# Shaping a minibinder against inorganic pyrophosphatase

The target is inorganic pyrophosphatase, the enzyme that hydrolyzes pyrophosphate to phosphate. The site considered here combines a helix, bearing both hydrophobic and acidic side chains, with neighboring loops.

Target sequence: MEFDVTVEIPKGQRNKYEVDHETGRIRLDRTLFTATQYPADYGYIEGTLGDDGDPLDALVLLQEPTFPGCLIRCRAIGMFRMTDEKGGDDKVLCVPAADPRQEHLRDIHHLPEFDRLEIQHFFEVYKDLEPGKSVEGANWVGRSDAEAEIEKSRERYRQGIESGTYHDPGMQPIAHPSPTDD

Starting binder, a helical protein of 70 residues: SEAAREVRDLLRNPEFQRWFGRKVSRYMEWFERNGASEEEIAEFLGYLASMIVRMAREVGAKKAEEAAAQ

Modelled complex:
Amino acid sequence: MEFDVTVEIPKGQRNKYEVDHETGRIRLDRTLFTATQYPADYGYIEGTLGDDGDPLDALVLLQEPTFPGCLIRCRAIGMFRMTDEKGGDDKVLCVPAADPRQEHLRDIHHLPEFDRLEIQHFFEVYKDLEPGKSVEGANWVGRSDAEAEIEKSRERYRQGIESGTYHDPGMQPIAHPSPTDD
Amino acid sequence: SEAAREVRDLLRNPEFQRWFGRKVSRYMEWFERNGASEEEIAEFLGYLASMIVRMAREVGAKKAEEAAAQ
């Protein structure tokens, strides 16, 4: 299974960017503390819709950070499940699909333990930086569970588009690979 | 205490030492390039301490579970 991720927050960045899904523009939400840096490129999976009405979140493991709005063709290796004050908040962990240097990462148990624990710690501490936020029930699941969640989120997206209950403006004026332009 | 023992064991783990050395070096390079304040460095050290304690607990719990399963 391959999918596209749109990067919102590059690895090491303290600016919390997000896509405004009504306009398709990148908005600066706020600047985080410099001591707290995103451990991977963070964004969302194109063509997905979670139960909360937002696209499914993703973390892309890269040696070098990209930039906000960058589109990356990815494959999943696992998913970090957490529950916040509003319910589930899952993060698909993925790598670039075509990078041969990453081919050994096929499932969550291939991720070095301390890299996994760093990501986990970041999201647990990150909620402490948000007034009124909390994190409960954090755990990792493997590739099969991540791919199942992506499939559910893709179906939810298709149904939302077909029924007219969801409108996807896409990213605005950034080069964007078409699914048919292989 | 158990926490102190867990942290000591983590700090002696060769895999952790290599990983941690790389991470700390990258953070210090970033702070140098960006002119980090004394306050920012202090907050980073607090973040590191929290991370180490939690990692030590997670690693210790995993070892105990593995020992019980044998």
């Amino acid at each position: 299974m391959e999918f596209d991720v749109t990067v919102e927050i590059p690895k090491g960045q303290r600016n919390k960017y997000e896509v405004d899904h009504e306009t398709g523009r990148i908005r600066l939400d706020r600047t985080l503390f410099t001591a707290t840096q995103y451990p991977a490129d963070y964004g969302y999976i194109e063509g997905t819709l979670g139960d909360d009405g937002d696209p499914l979140d993703a973390l892309v493991l890269l040696q070098e950070p990209t930039f906000p709005g960058c589109l990356i063709r990815c494959r999943a290796i696992g998913m970090f499940r957490m529950t916040d004050e509003k319910g589930g908040d899952d993060k698909v962990l993925c790598v670039p699909a075509a990078d041969p240097r990453q081919e050994h990462l096929r499932d969550i148990h291939h991720l070095p333990e301390f890299d996994r624990l760093e990501i986990q710690h970041f999201f647990e501490v990150y909620k402490d930086l948000e007034p009124g936020k909390s994190v409960e029930g954090a755990n990792w699941v493997g590739r099969s569970d991540a791919e199942a969640e992506i499939e559910k989120s893709r179906e939810r997206y298709r149904q939302g588009i077909e029924s007219g209950t969801y409108h996807d403006p896409g990213m605005q004026p950034i080069a964007h690979p078409s699914p048919t332009d292989d | 205490s158990e926490a102190a023992r867990e942290v000591r064991d983590l700090l002696r783990n060769p895999e952790f030492q290599r990983w941690f050395g790389r991470k700390v070096s990258r953070y210090m390079e970033w702070f140098e390039r960006n002119g980090a304040s004394e306050e920012e460095i202090a907050e980073f050290l607090g973040y590191l301490a929290s991370m180490i304690v939690r990692m030590a607990r997670e690693v210790g719990a995993k070892k105990a579970e593995e020992a019980a399963a044998q």

Every structure and outcome here comes from computational prediction, with nothing measured in a laboratory.

At the start, the binder's Leu10, Glu15, Phe16, Trp19 and Met55 gather around Phe114 of the target helix. Farther along that helix, binder Tyr47 and Met51 rest against His121, while binder Tyr27 reaches Gln37 in a target loop. Each candidate is made from the best design so far, the incumbent, and compared with it.

## The target helix and the Lys11 loop

The first candidate carries R54E, in the binder's third helix, and is predicted to bind worse. Binder Arg54 lies against target Glu124 and forms a salt bridge with it. A glutamate would replace that attraction with repulsion, a plausible cause, although the candidate cannot be placed reliably enough to read its contacts. The starting design remains the incumbent.

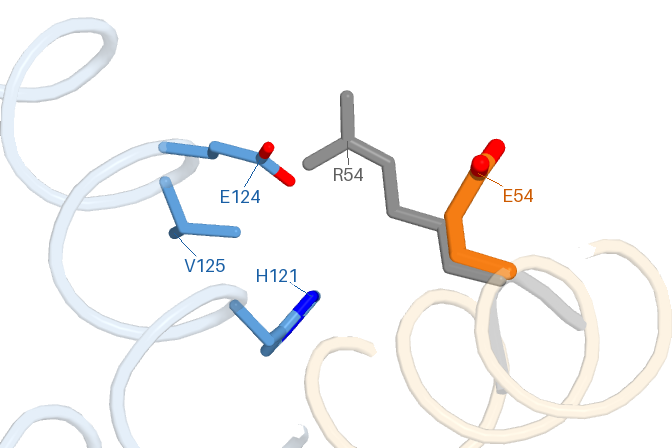
R54E laid onto the earlier design's pose, with the old side chain in gray, the new one in orange, and target His121, Glu124 and Val125 in blue. Dashes in these pictures mark polar contacts in a single prediction; only those that persist from model to model count as bonds in the text.

With R26W, in the second helix, predicted affinity rises. Binder Arg26 holds its positive charge close to that of target Lys11, whereas tryptophan settles against the target's Lys11, Gly12 and Pro65. Relief of repulsion and a broad new packing surface probably both help, even though binder Glu15 now approaches the like-charged target Glu113. The change is kept.

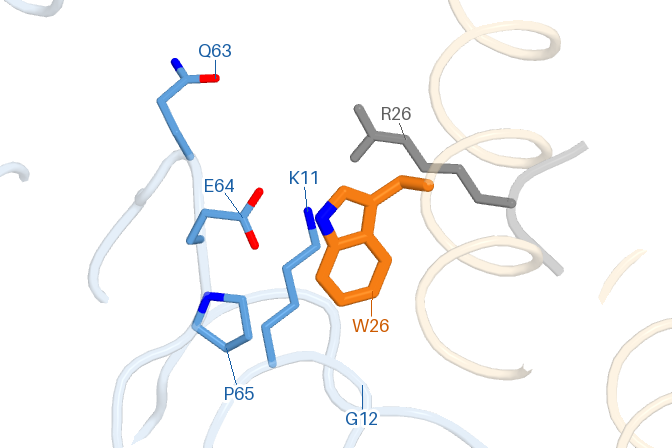
R26W beside target Lys11, Gly12, Gln63, Glu64 and Pro65.

One helical turn along, W30H is computed to be favorable. Both rings touch target Gly12, but histidine also makes a hydrogen bond to its backbone. Glycine has no side chain to shield its main chain, so a polar ring may suit it especially well. This candidate becomes the incumbent.

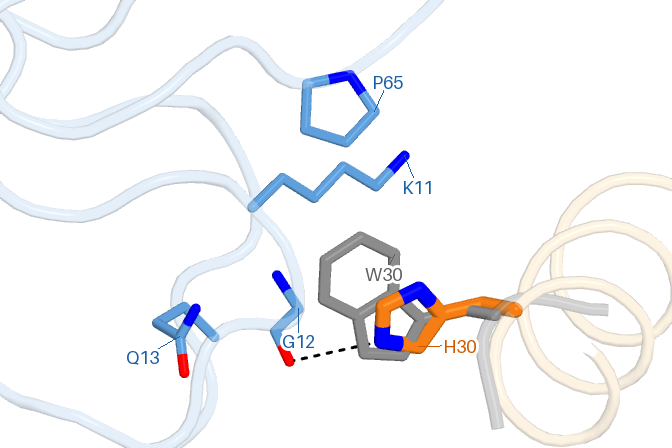
W30H with target Lys11, Gly12, Gln13 and Pro65.

## Around Ala35, Phe114 and Arg14

F44M, in the third helix, weakens the modelled interaction and is dropped. Binder Phe44 has no consistent partner on the target, while methionine reaches target Ala35. Elsewhere, the salt bridge from binder Arg22 to target Asp115 disappears, but so does the close approach of binder Glu15 to target Glu113. These mixed shifts do not clearly explain the result.

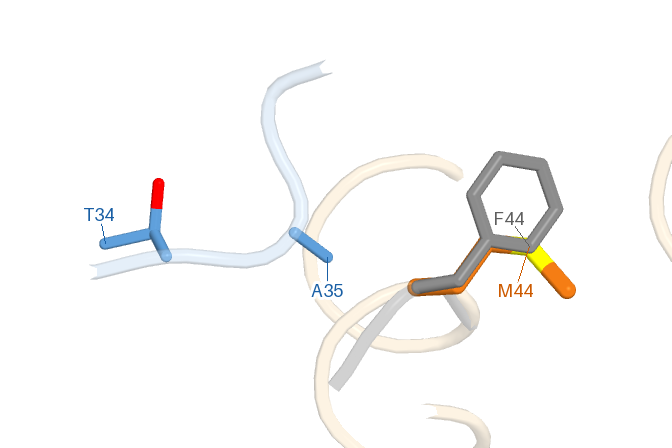
F44M near target Thr34 and Ala35.

N13D, in the loop after the binder's first helix, leaves predicted affinity about the same. Asparagine and aspartate alike only graze target Phe114. The bridge from binder Arg22 to target Asp115 is lost here too, which suggests that its loss need not be costly. The incumbent stands.

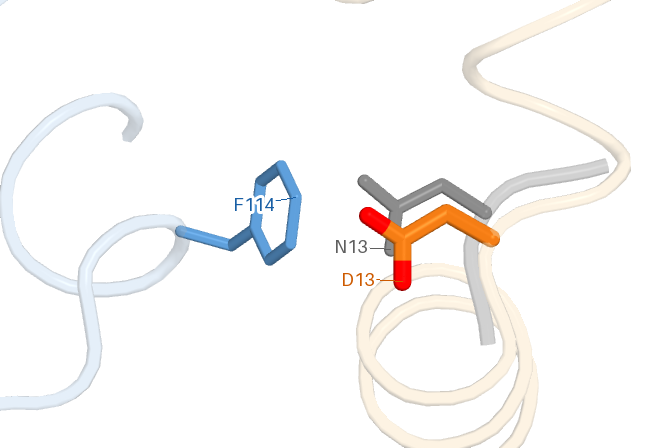
N13D next to target Phe114.

The third-helix change E40D is predicted to be tolerated, with no clear gain. Aspartate is one methylene shorter than glutamate but preserves the salt bridge to target Arg14, so the pairing apparently allows some latitude in reach. The binder keeps Glu40.

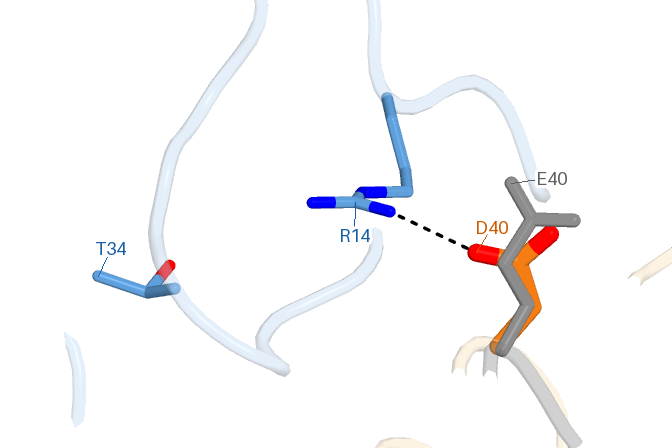
E40D with target Arg14 and Thr34.

## The Gly12 loop and the hydrophobic patch

For H30T, in the second helix, predicted affinity falls. Threonine retains neither histidine's packing against target Gly12 nor its hydrogen bond to that backbone. Its hydroxyl can form such bonds, but the side chain is probably too short to deliver one here. Binder His30 stays.

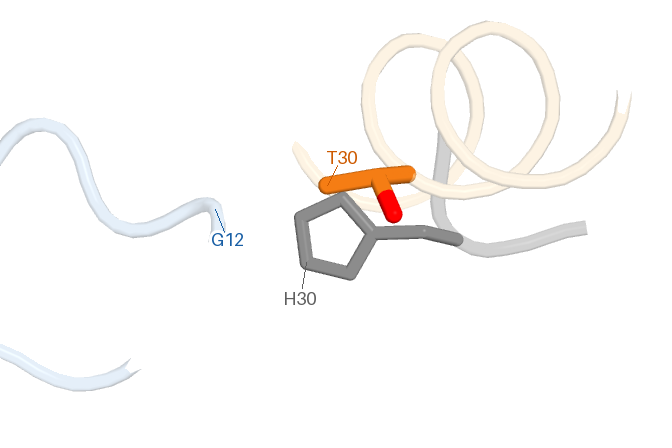
H30T opposite target Gly12.

The candidate with E40L, in the third helix, is predicted to bind far worse and is set aside. The salt bridge to target Arg14 is gone, and the binder sits differently on the target, with its Leu40 against target Glu113 and Phe114. Since aspartate serves about as well as glutamate, a negative charge here may help orient the binder, while an exposed leucine may invite a competing arrangement.

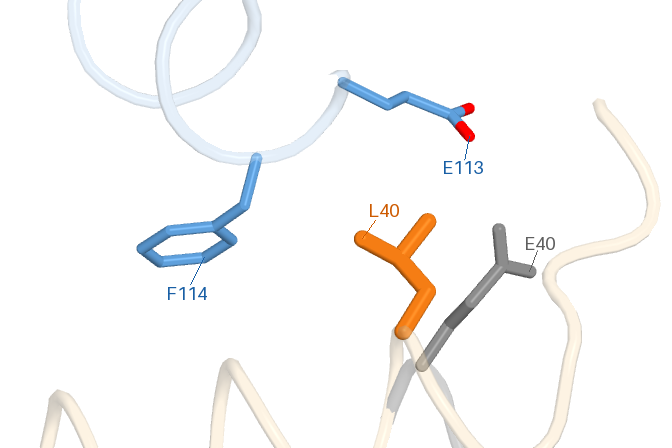
E40L with target Glu113 and Phe114, the old binder laid onto the new pose.

M55L, later in the same helix, is computed to be unfavorable. Binder Met55 spans target Phe114, Leu117 and Glu118, of which leucine retains only Leu117. Binder Arg22 and Glu15 also part from their charged target neighbors. Both side chains are hydrophobic, so the likely difference is shape: flexible, unbranched methionine reaches where leucine cannot. Methionine is retained.

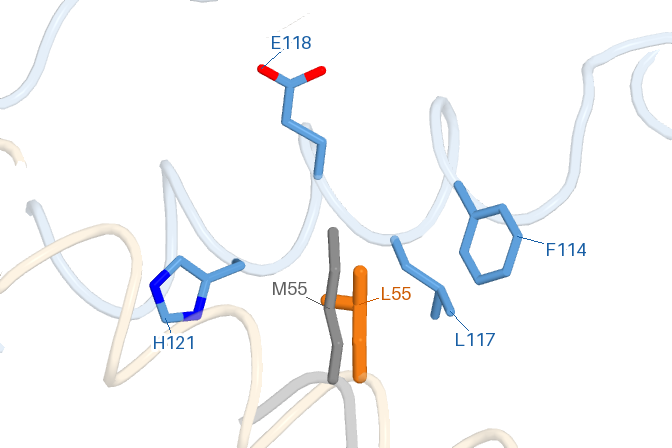
M55L among target Phe114, Leu117, Glu118 and His121.

Back in the second helix, H30L makes the modelled interaction weaker and is not adopted. Leucine still lies against target Gly12, but its side chain cannot make a hydrogen bond. Tryptophan, threonine and leucine all lack this backbone bond and all fare worse than histidine, which points to the bond as the source of histidine's advantage.

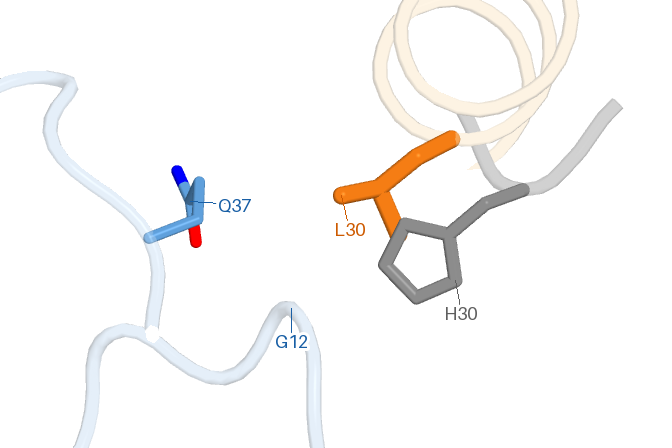
H30L near target Gly12 and Gln37.

## The surroundings of His121 and Lys11

Together, F16Y in the second helix and R54I in the third are predicted to be severely damaging. Tyrosine keeps phenylalanine's contact with target Phe114. In the incumbent, binder Arg54 now lies along target His121 and Val125 and pairs with Asp128, whereas isoleucine touches only His121. Binder Glu58 also leaves target Leu117.

A new hydrogen bond from binder Trp26 to the backbone of target Gln63 and a salt bridge from binder Arg33 to target Glu64 do not compensate. The cost could come from isoleucine's short reach, from tyrosine's hydroxyl in a hydrophobic cluster, or from both. Neither change is kept.

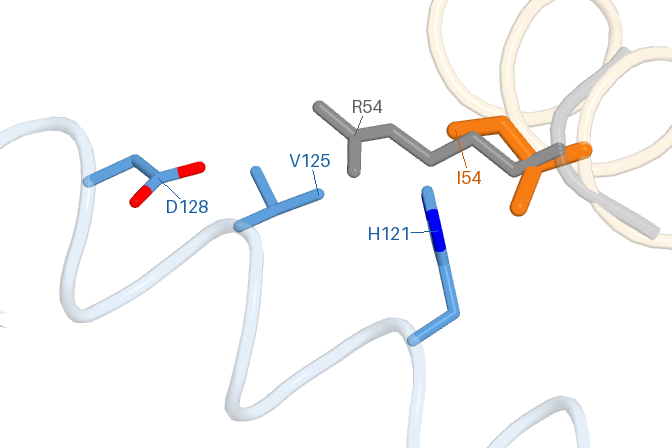
R54I with target His121, Val125 and Asp128.

Predicted affinity falls when R22S and W26E are combined in the second helix. Serine gives up the salt bridge to target Asp115. Glutamate forms one with target Lys11, but forfeits tryptophan's packing against Lys11 and Pro65. Hydrogen bonds also appear from binder Tyr27 to target Glu118 and from binder Ser50 to target His121. The lost aromatic surface may outweigh these polar gains, though the two changes cannot be separated. The incumbent is unchanged.

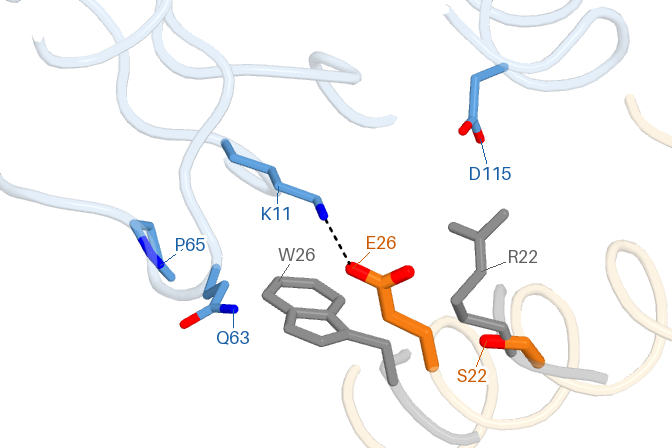
W26E and R22S with target Lys11, Gln63, Pro65 and Asp115.

With R54F, in the third helix, the modelled interaction gets stronger. Phenylalanine gives up arginine's salt bridge to target Asp128 and its contact with Val125, and instead nestles among the target's Leu117, Gln120, His121 and Glu124. Binder Ser50 and the backbone of binder Met51 gain hydrogen bonds to target His121, and binder Phe44 meets target Gln37, while binder Arg22 loses its bridge.

A flat ring can cover the nonpolar portions of polar side chains, and here that packing seems worth more than an exposed ion pair. This candidate becomes the incumbent.

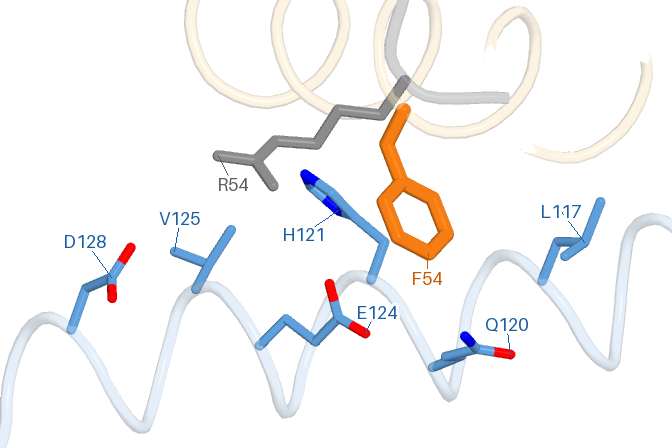
R54F amid target Leu117, Gln120, His121, Glu124, Val125 and Asp128.

## Glu118 and the rim of the site

The pair K23F and K62R, in the second and third helices respectively, is predicted to be advantageous. Binder Lys23 forms a salt bridge with target Glu118 but also sits near the positive target Lys11. Phenylalanine sheds both charge interactions and still rests against Glu118. At binder position 62, arginine preserves lysine's bridge to target Glu113.

Nearby, binder Trp19 moves its hydrogen bond from target Asp115 to Glu118, binder Arg22 regains Asp115, and binder Asn13 closes on target Phe114. Binder Phe44 loses target Gln37. Removing the repulsion may contribute, but neither change can be credited alone, and both are carried forward.

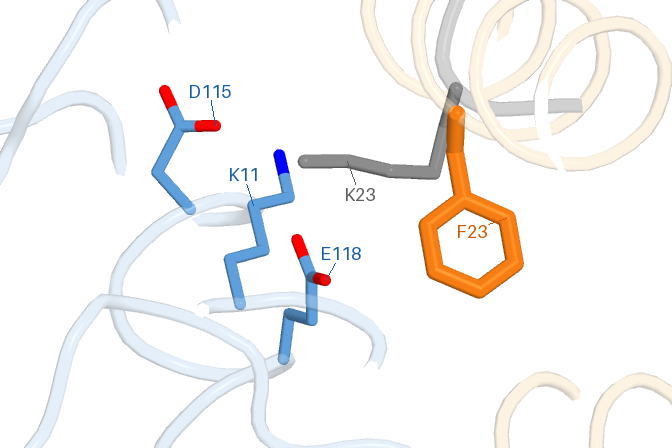
K23F with target Lys11, Asp115 and Glu118.

M51L, in the third helix, is computed to be roughly neutral. Leucine lies against target Glu118 and His121 just as methionine does. Unlike the same substitution at binder position 55, this one preserves the contacts, which may be why it is tolerated. The incumbent keeps Met51.

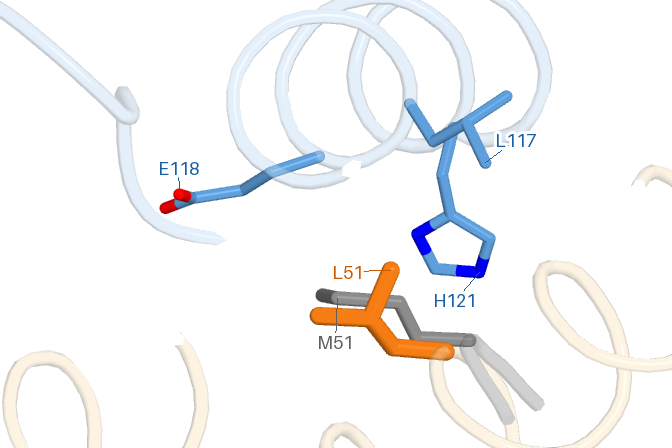
M51L beside target Leu117, Glu118 and His121.

Predicted affinity holds about level with E43A, earlier in that helix. Alanine keeps glutamate's contact with target Ala35 but loses its salt bridge to target Arg14. That bridge appears dispensable, so acids that pair with the same arginine need not matter equally. Binder Glu43 remains.

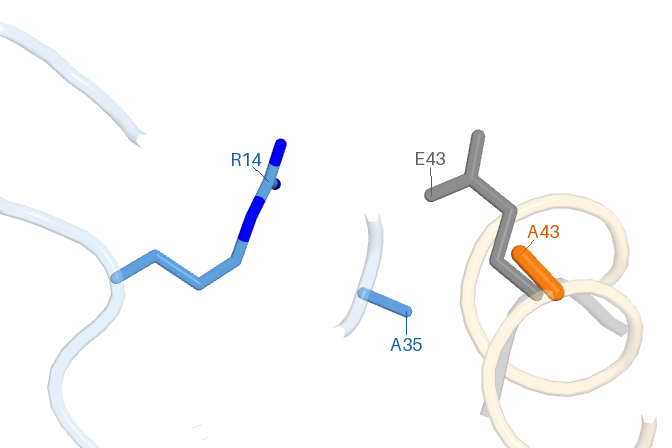
E43A near target Arg14 and Ala35.

The loop change N13D, made on the present incumbent, is again predicted to bind about as well. Binder Asn13 now rests against target Phe114, and aspartate only brushes it, so this closer contact seems to add little. The change is not adopted.

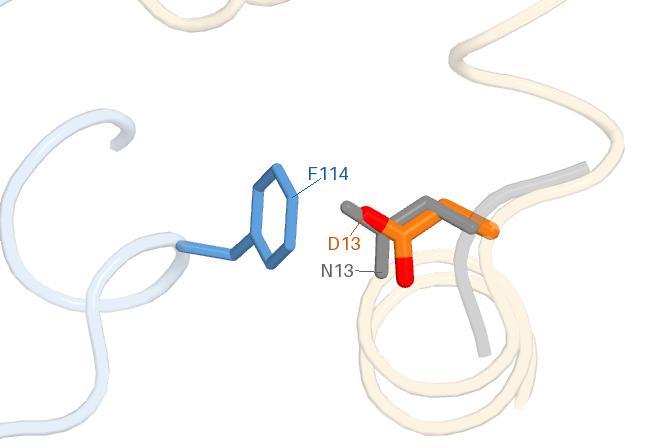
N13D alongside target Phe114.

## The interface as a whole

The best design is the candidate that adds K23F and K62R to R26W, W30H and R54F. It is predicted to bind far better than the starting design, and its interface is modelled with confidence.

Final sequence: SEAAREVRDLLRNPEFQRWFGRFVSWYMEHFERNGASEEEIAEFLGYLASMIVFMAREVGARKAEEAAAQ

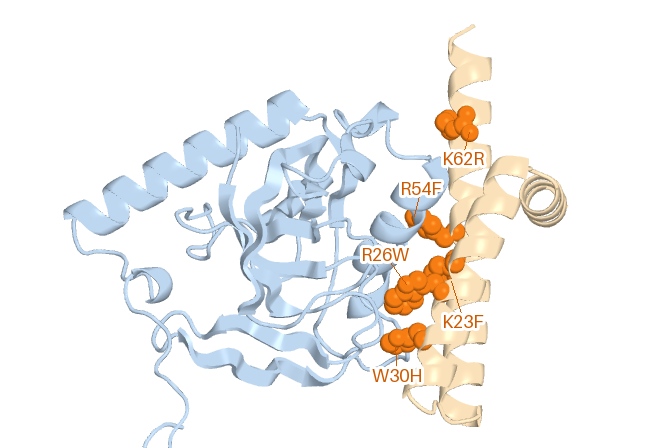
The whole final complex, with the target in pale blue, the binder in pale orange, and side chains that differ from the start as orange spheres.

The predictions favor a binder that covers the target helix with large, mostly hydrophobic side chains. Binder Leu10, Phe16, Trp19 and Val59 surround target Phe114, a long methionine at position 55 stretches from there to Glu118, and an aromatic ring at 54 joins binder Tyr47 and Met51 around target His121. Binder Phe23 and Arg62 are favored as a pair. Facing the target loops, the predictions prefer a broad aromatic at binder position 26, a histidine at 30 that reaches the backbone of target Gly12, and an acid of either length at 40 for target Arg14.

Binder positions 13, 43 and 51 show some latitude. The predictions disfavor like charges facing target Lys11 or Glu124, leucine at binder position 40 or 55, methionine at 44, and side chains at 30 that give up the backbone hydrogen bond, as well as the combinations of F16Y with R54I and R22S with W26E.